The target is the tRNA threonylcarbamoyladenosine biosynthesis protein TsaE from a Dadabacteria bacterium, and the binder is a minibinder of 88 residues.

Target sequence: MEHGFLLEVGKPEETMLCGEIMGKLIPRGSIVGLTGDLGAGKTVFAKGLARGLGIEEEPNSPTFVIMSCYEGSVPLFHFDVYRLSGGAEFEDTGYEEFFYGDGISVVEWADKIRDVLPANAVIIDIQSPPQGAEESRTIKVTGEGQWLLSFKNTAEQALLASKR

Starting binder sequence: MSRYRILYRRLREELRRQMPRADSPRKRKALRAALDDVDASERDGDVSVIRDLLDALRRARSSVLVRVEGDGHSALIRIRAADLLADV

Backbone model:
Amino acid sequence: MEHGFLLEVGKPEETMLCGEIMGKLIPRGSIVGLTGDLGAGKTVFAKGLARGLGIEEEPNSPTFVIMSCYEGSVPLFHFDVYRLSGGAEFEDTGYEEFFYGDGISVVEWADKIRDVLPANAVIIDIQSPPQGAEESRTIKVTGEGQWLLSFKNTAEQALLASKR
Amino acid sequence: MSRYRILYRRLREELRRQMPRADSPRKRKALRAALDDVDASERDGDVSVIRDLLDALRRARSSVLVRVEGDGHSALIRIRAADLLADV
């Protein structure tokens, strides 16, 4: 990994807080790929991201909905590609309009379309630690750009305050 | 009259509108299957799909991209809130 860091969270509210902080700092046109097992917190992070972008509705969609467009100060394009077989099927989404526009794209289950993700996508991998508390998660952040260092510093400070 | 009758009609109209614009026989087959499924859903009184689509469009307030499938074929279609939820 060229650039990366790890955040430790102890409860879902902290996962959402990380997402919210990212939404306030993330540049227009960014793409966020969320990976991790079912129940790891991908949707919780995405809801936080929406809040940070000023979107009052929480992302949530039926299984047959692959992408929803949310209006806010910056548009949010929420993809959930769990049902897709892979990148070939994803090409029919018209994703280029969203990935290469001025909104924010967040992709749950992004590893299913890894071959389509641009190299500058921010990857958020959420995992249960092997011997952590039941609600503990590690959030591995991989990406580039000065804003991501600001995100790291802000999130670390906020998580320290939350644990007190 | 079913409270979903207008939504079913508009959904069928949108699927029919997209069919001649489909860029492959595979997409046209998936759209035909989706039309058949919509007709069956309304005929059978199974409102779960149309209700969930309505909820998704209300939350997004703009558009959603839905996966339609049939007979091993699939296609993705965009459904705009303005097209289905116009107040008439």
């Amino acid at each position: 990994m060229e650039h990366g860091f790890l955040l430790e969270v102890g409860k879902p509210e902290e996962t959402m807080l990380c997402g919210e902080i990212m939404g306030k700092l993330i540049p227009r046109g960014s793409i966020v790929g969320l990976t991790g097992d079912l129940g790891a917190g991908k949707t919780v992070f995405a809801k936080g991201l929406a809040r940070g972008l000023g979107i009052e509705e929480e992302p949530n969609s039926p299984t047959f909905v692959i992408m929803s467009c949310y209006e806010g100060s910056v548009p949010l394009f929420h993809f959930d590609v769990y049902r897709l077989s892979g990148g070939a099927e994803f090409e029919d989404t018209g994703y280029e309009e969203f990935f290469y526009g001025d909104g924010i794209s967040v992709v749950e289950w992004a590893d299913k379309i890894r071959d389509v993700l641009p190299a500058n996508a921010v990857i958020i991998d959420i995992q249960s630690p092997p011997q952590g508390a039941e609600e503990s998660r590690t959030i591995k952040v991989t990406g580039e750009g000065q804003w991501l260092l600001s995100f790291k510093n802000t999130a670390e400070q906020a998580l320290l305050a939350s644990k007190r | 009259m079913s409270r979903y009758r207008i939504l079913y009609r508009r959904l069928r109209e949108e699927l029919r509108r997209q069919m001649p614009r489909a860029d492959s026989p595979r997409k046209r087959k998936a759209l035909r299957a989706a039309l058949d499924d919509v007709d069956a859903s309304e005929r059978d009184g199974d409102v779960s799909v149309i209700r969930d689509l309505l909820d998704a469009l209300r939350r997004a307030r703009s558009s959603v991209l839905v996966r339609v499938e049939g007979d091993g074929h699939s296609a993705l279609i965009r459904i705009r809130a303005a097209d289905l939820l116009a107040d008439v």

The site on the target combines a strand (Ile66 to Glu71), the loop leading into it (including Glu57, Pro62, Phe64 and Val65) and a helix carrying Glu89, Asp92, Thr93 and Glu97. It is greasy in the middle, with several acidic residues around it. The binder met it with its third helix and two strands. Val49, Asp52 and Leu53 on the helix sat against the target's Phe64, while binder strand 1, residues 63 to 69, paired with the target strand through backbone hydrogen bonds. Binder Arg61, Arg67 and Arg78 formed salt bridges with the target's Glu57, Glu89 and Glu97.

All the structures here, and all the verdicts on binding, came from a computer model; nothing was measured in the lab. Each variant was compared with the template, meaning the best design up to that point.

### Leu65 to phenylalanine

The first edit was L65F, in the middle of binder strand 1. Predicted binding after L65F was about the same, so the template stayed as it was. Leu65 had rested on the target's Met67 and Thr93, and its backbone had bonded with Ile66 and Met67. Phe65 kept all of that and also reached the target's Phe98. One greasy side chain had replaced another, which may be why little changed, though the contacts don't show why the extra reach earned nothing.

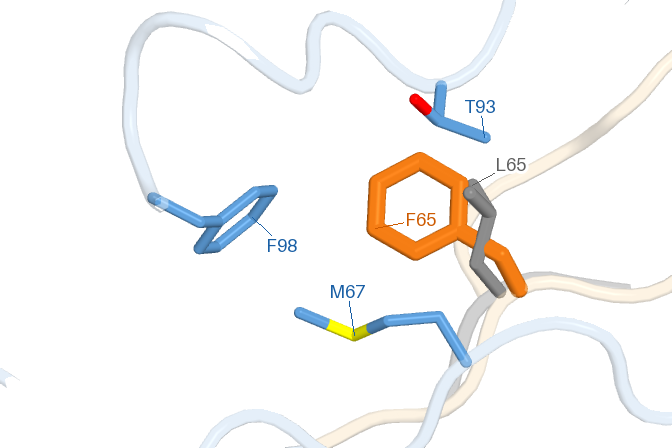
L65F, with the old side chain in gray, the new one in orange and the target's Met67, Thr93 and Phe98 in blue. Only one of the repeated predictions is pictured each time, with dashes for its possible hydrogen bonds; a bond that most other predictions lack is treated as absent in the text.

### Ala60 to leucine

A60L changed a small residue at the end of helix 3. Per the model, A60L probably impaired recognition of the target, and by a large margin; the template was kept. Ala60 had only grazed the target's Ser68, Cys69, Tyr70 and Glu71. The model gave no trustworthy placement for the variant, so Leu60's own contacts can't be described. A likely reason is size: leucine is much bulkier than alanine, and the spot may have had little room to spare.

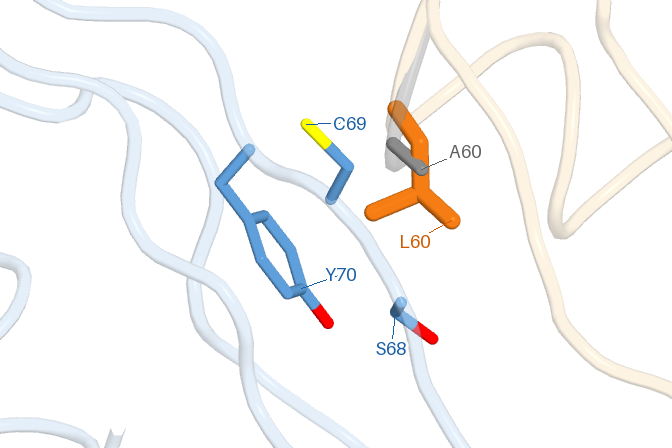
A60L beside the target's Ser68, Cys69 and Tyr70.

### Leu65 to tryptophan

L65W returned to the middle of strand 1 with a still larger aromatic ring. Adding L65W to the binder was predicted to make binding no different, give or take, and the template was unchanged. The backbone bonds to the target's Ile66 and Met67 survived. Trp65 still touched Met67, but it exchanged Thr93 for Cys69 and Phe98. Like phenylalanine, tryptophan kept the position hydrophobic, and that may be all the model asked for here.

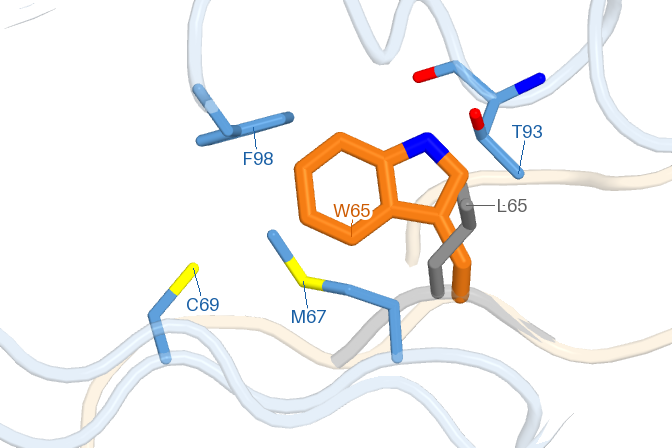
L65W among the target's Met67, Cys69, Thr93 and Phe98.

### Arg67 to tyrosine

R67Y removed a charged residue from strand 1. Scoring R67Y suggested poorer binding to the target, so the edit was dropped. Arg67 had formed a salt bridge with the target's Glu89, lain against Ile66 and bonded through its backbone to Phe64. It also sat near the target's Arg83, a like charge. No reliable pose came back for Tyr67. The probable cost was the positive charge facing Glu89, which tyrosine cannot replace.

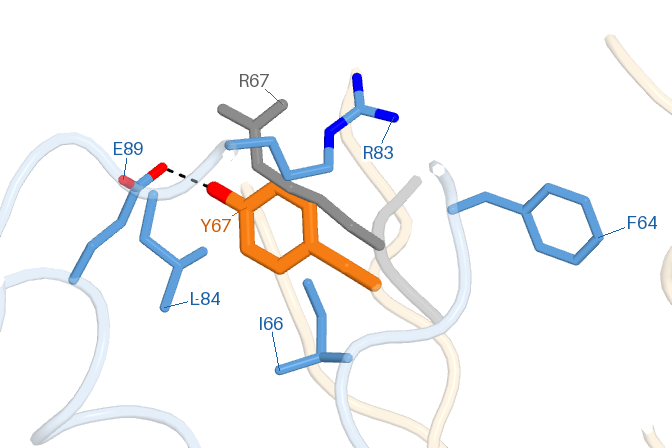
R67Y near the target's Phe64, Ile66, Arg83, Leu84 and Glu89.

### Arg67 to asparagine

R67N put a small, polar, uncharged side chain at the same position. Predicted binding after R67N was weaker, and the template stood. The arginine's contacts were those just described, and the model was again unsure how the variant would sit. Asparagine can form hydrogen bonds, but it is shorter than arginine and carries no charge, so the salt bridge with the target's Glu89 could not have been kept.

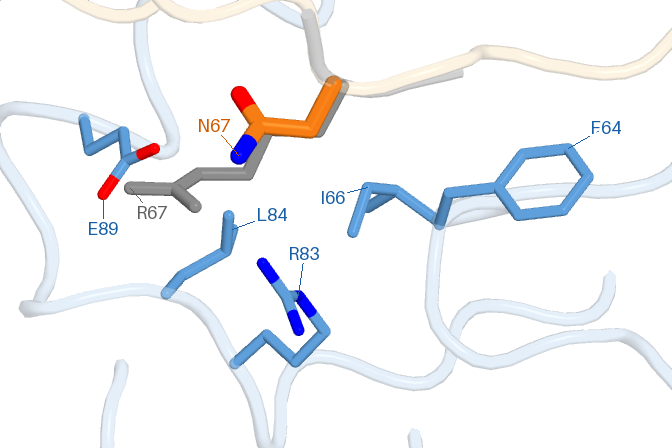
R67N, laid onto the earlier design's pose, with the target's Phe64, Ile66, Arg83, Leu84 and Glu89.

### Val49 to glycine

V49G stripped the side chain from a residue on helix 3. Per the model, V49G probably impaired recognition of the target, and it was not carried forward. Val49 had a single job at the interface, resting against the target's Phe64. Glycine has no side chain to do that with, which is the simplest explanation for the loss, although the variant's pose was too uncertain to check it.

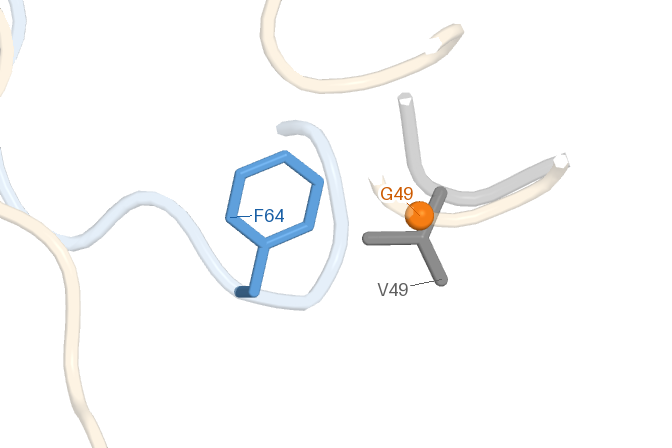
V49G and the target's Phe64.

### Arg67 to isoleucine

R67I tried a purely hydrophobic residue where tyrosine and asparagine had been tested. Adding R67I to the binder was predicted to make binding weaker, so Arg67 remained. Isoleucine might have suited the neighboring Ile66 of the target, but it offers nothing to Glu89. Its pose, too, was unresolved. Tyrosine, asparagine and isoleucine differ in size and polarity, but all three lack arginine's positive charge, which fits the idea that the charge matters here.

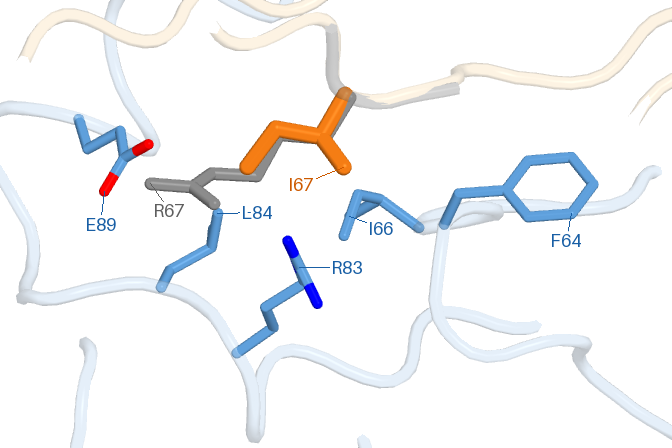
R67I near the target's Phe64, Ile66, Arg83, Leu84 and Glu89.

### Arg59 to histidine

R59H altered a residue near the end of helix 3. Scoring R59H suggested poorer binding to the target, and the template was kept. Arg59 had made only light contact with the target's Glu57, Glu58, Asn60 and Tyr70. The variant had no dependable pose to compare. Histidine is shorter and mostly uncharged at neutral pH, so a weaker attraction to the two glutamates is a reasonable guess.

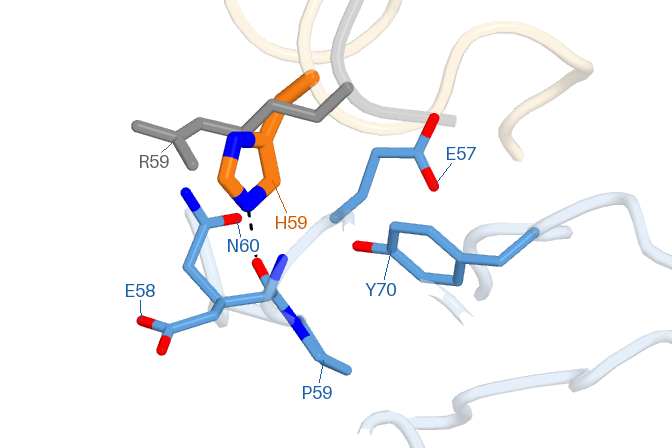
R59H beside the target's Glu57, Glu58, Pro59, Asn60 and Tyr70.

### Val64 to proline

V64P placed a proline in binder strand 1. Predicted binding after V64P was far weaker, and the edit was discarded. Val64 had sat against the target's Val65 and Ser68, between two residues whose backbones bonded with the target strand. The model could not place the variant with confidence. Proline generally fits poorly into strands, so it may have upset the pairing around it as well as losing valine's own contacts.

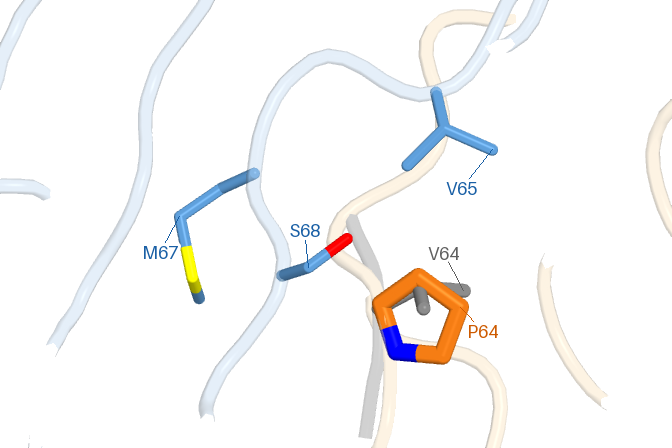
V64P with the target's Val65, Met67 and Ser68.

### Val66 to isoleucine

V66I added one carbon to a strand 1 side chain. Per the model, V66I probably enhanced recognition of the target, and it was carried forward into a new template. Val66 had touched only the target's Phe64; Ile66 touched both Phe64 and Val65. Binder Arg67 also no longer sat close to the target's like-charged Arg83. The slightly larger hydrophobic side chain probably helped by covering more of this greasy patch.

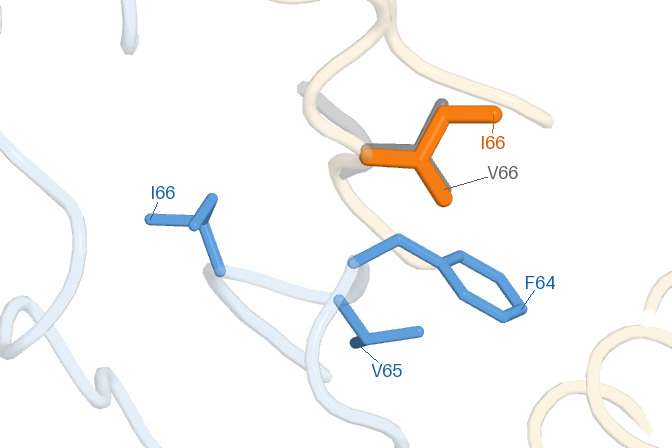
V66I against the target's Phe64, Val65 and Ile66.

### Ser63 to phenylalanine

S63F, made on the template with Ile66, swapped a small polar residue at the start of strand 1 for a large aromatic one. Adding S63F to the binder was predicted to make binding much tighter, and it joined the template. Ser63 had offered only a backbone hydrogen bond with the target's Cys69. Phe63 kept that bond and added side-chain contact with Met67, Cys69 and Phe98. Elsewhere, Arg61 lost its salt bridge with Glu57, and Arg78 lost touch with Phe98. The new hydrophobic contact presumably outweighed both losses.

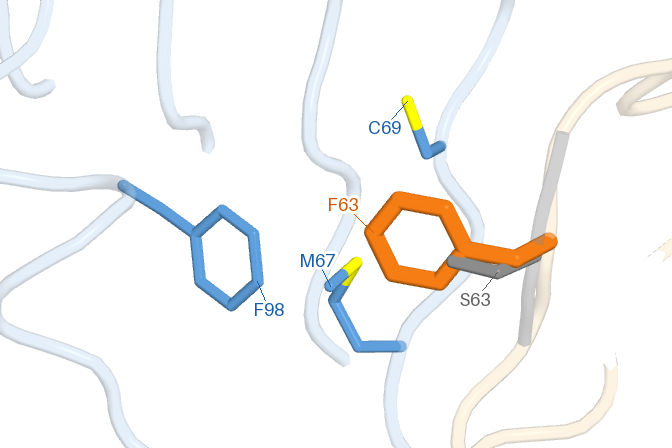
S63F among the target's Met67, Cys69 and Phe98.

### Leu76 to phenylalanine

L76F enlarged a hydrophobic residue on binder strand 2. Scoring L76F suggested better binding to the target, and the edit was kept, alongside Ile66 and Phe63. Leu76 had rested on the target's Asp92 and Thr93. Phe76 held both and extended to Ile66, Leu84 and Glu89, while binder Arg78 regained its contact with Phe98. The larger ring probably helped by burying more hydrophobic surface, including Ile66 and Leu84.

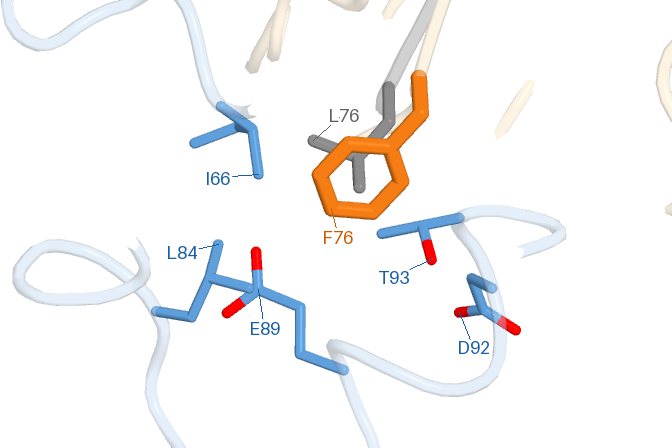
L76F with the target's Ile66, Leu84, Glu89, Asp92 and Thr93.

### Arg78 to glutamate

R78E reversed a charge on strand 2. Predicted binding after R78E was about the same, so the template did not change. Arg78 had paired with the target's Glu97 and lain against Phe98; Glu78 held no steady contact at all. Setting one acid near another would normally be expected to hurt, so the contacts don't explain this result. At the least, the salt bridge seemed to count for little in the prediction.

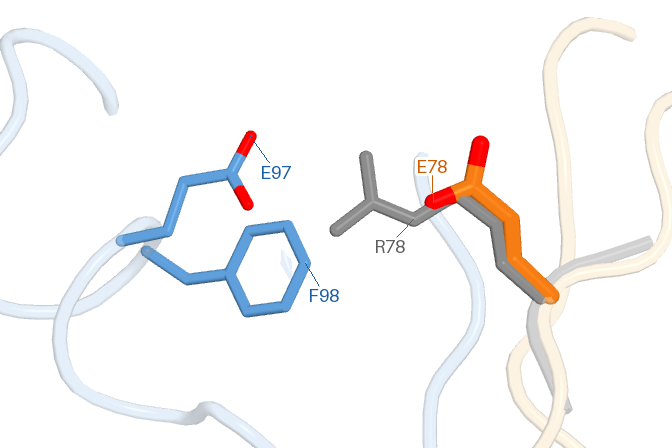
R78E near the target's Glu97 and Phe98.

### Ala60 to glutamine

A60Q went back to the end of helix 3 with a longer, polar side chain. Per the model, A60Q probably impaired recognition of the target, so Ala60 stayed. In the current template, Ala60 sat against the target's Tyr70. Gln60 lost that but touched Ile55, and its side chain hydrogen-bonded to the backbone of Glu56, Glu57 and Glu71. Its own backbone bonded with Glu57 and Glu71, and Arg61 picked up Asn60 and Tyr70. Ser62, however, lost Cys69. More hydrogen bonds did not mean a better prediction; as with leucine, the larger side chain may simply have suited this spot less than alanine.

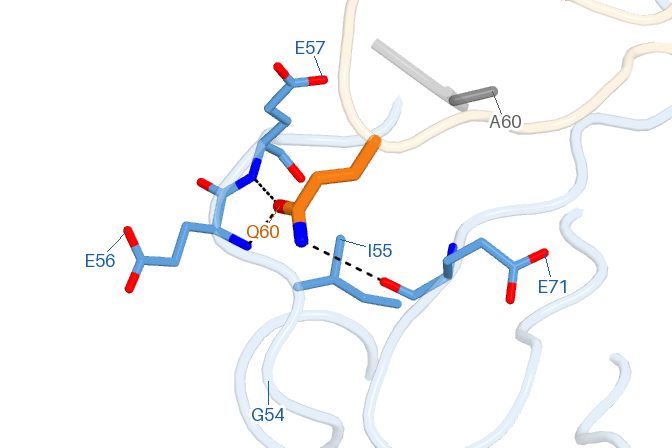
A60Q, with the old binder laid onto the new pose, beside the target's Gly54, Ile55, Glu56, Glu57 and Glu71.

### Leu11 to tyrosine

L11Y changed a residue on helix 1. Adding L11Y to the binder was predicted to make binding no different, more or less, and the template was retained. Neither Leu11 nor Tyr11 had a steady contact with the target, so an edit here had little means of affecting the interface directly.

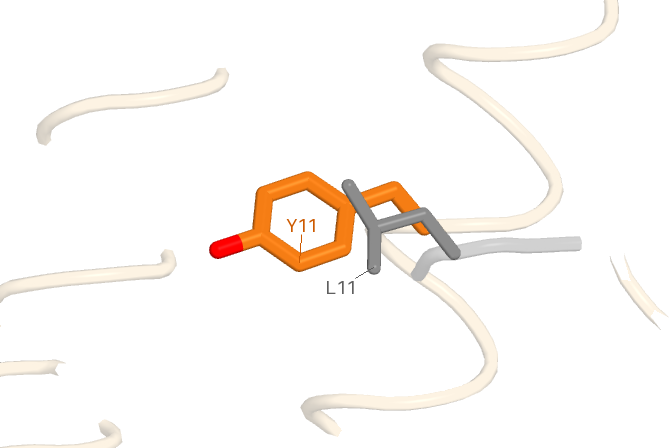
L11Y on the binder's helix 1, with no target residue close enough to be drawn.

### Arg78 to lysine

R78K kept the positive charge on strand 2 but changed the side chain carrying it. Scoring R78K suggested roughly unchanged binding to the target, and Arg78 stayed in place. Lys78 preserved the salt bridge with the target's Glu97 but lost contact with Phe98. Since glutamate had also ranked level here, the position appeared tolerant in the model.

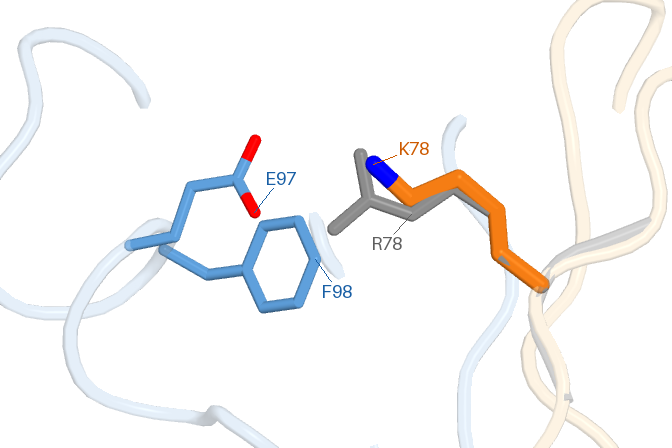
R78K near the target's Glu97 and Phe98.

### The final design

The best design overall was the template carrying V66I, S63F and L76F, predicted to bind far better than the starting binder.

Final binder sequence: MSRYRILYRRLREELRRQMPRADSPRKRKALRAALDDVDASERDGDVSVIRDLLDALRRARSFVLIRVEGDGHSAFIRIRAADLLADV

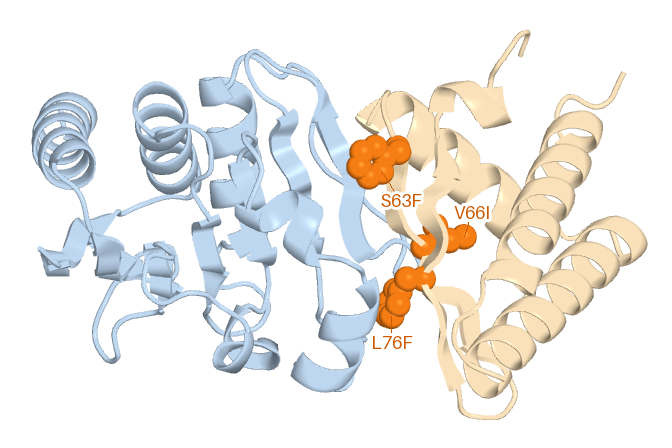
The whole final complex, with the target in pale blue, the binder in pale orange and the side chains that differ from the start shown as orange spheres.

### What this target wants from a binder

The predictions favor a strand that pairs with the target's Ile66 to Cys69 and shows it large hydrophobic side chains. Phenylalanine at binder position 63, against Met67, Cys69 and Phe98, brought the largest predicted gain. Phenylalanine at 76 and isoleucine at 66 added to it, each improving on a smaller hydrophobic residue. Size alone was no guarantee: at 65, leucine, phenylalanine and tryptophan came out about level.

Position 67 favors arginine, probably for its charge opposite the target's Glu89, since three uncharged replacements all ranked worse. Arginine was also preferred to histidine at 59, and valine to glycine at 49, though each rests on a single test. At 60, the predictions favor small alanine over leucine or glutamine, even when glutamine brings new hydrogen bonds. Proline is best avoided at 64, within the pairing strand.

Position 78 accepted arginine, lysine or glutamate with little predicted change, and position 11, away from the interface, was similarly indifferent to its one edit. For this target, the model rewarded well-placed hydrophobic bulk on the strands more clearly than additional polar contacts.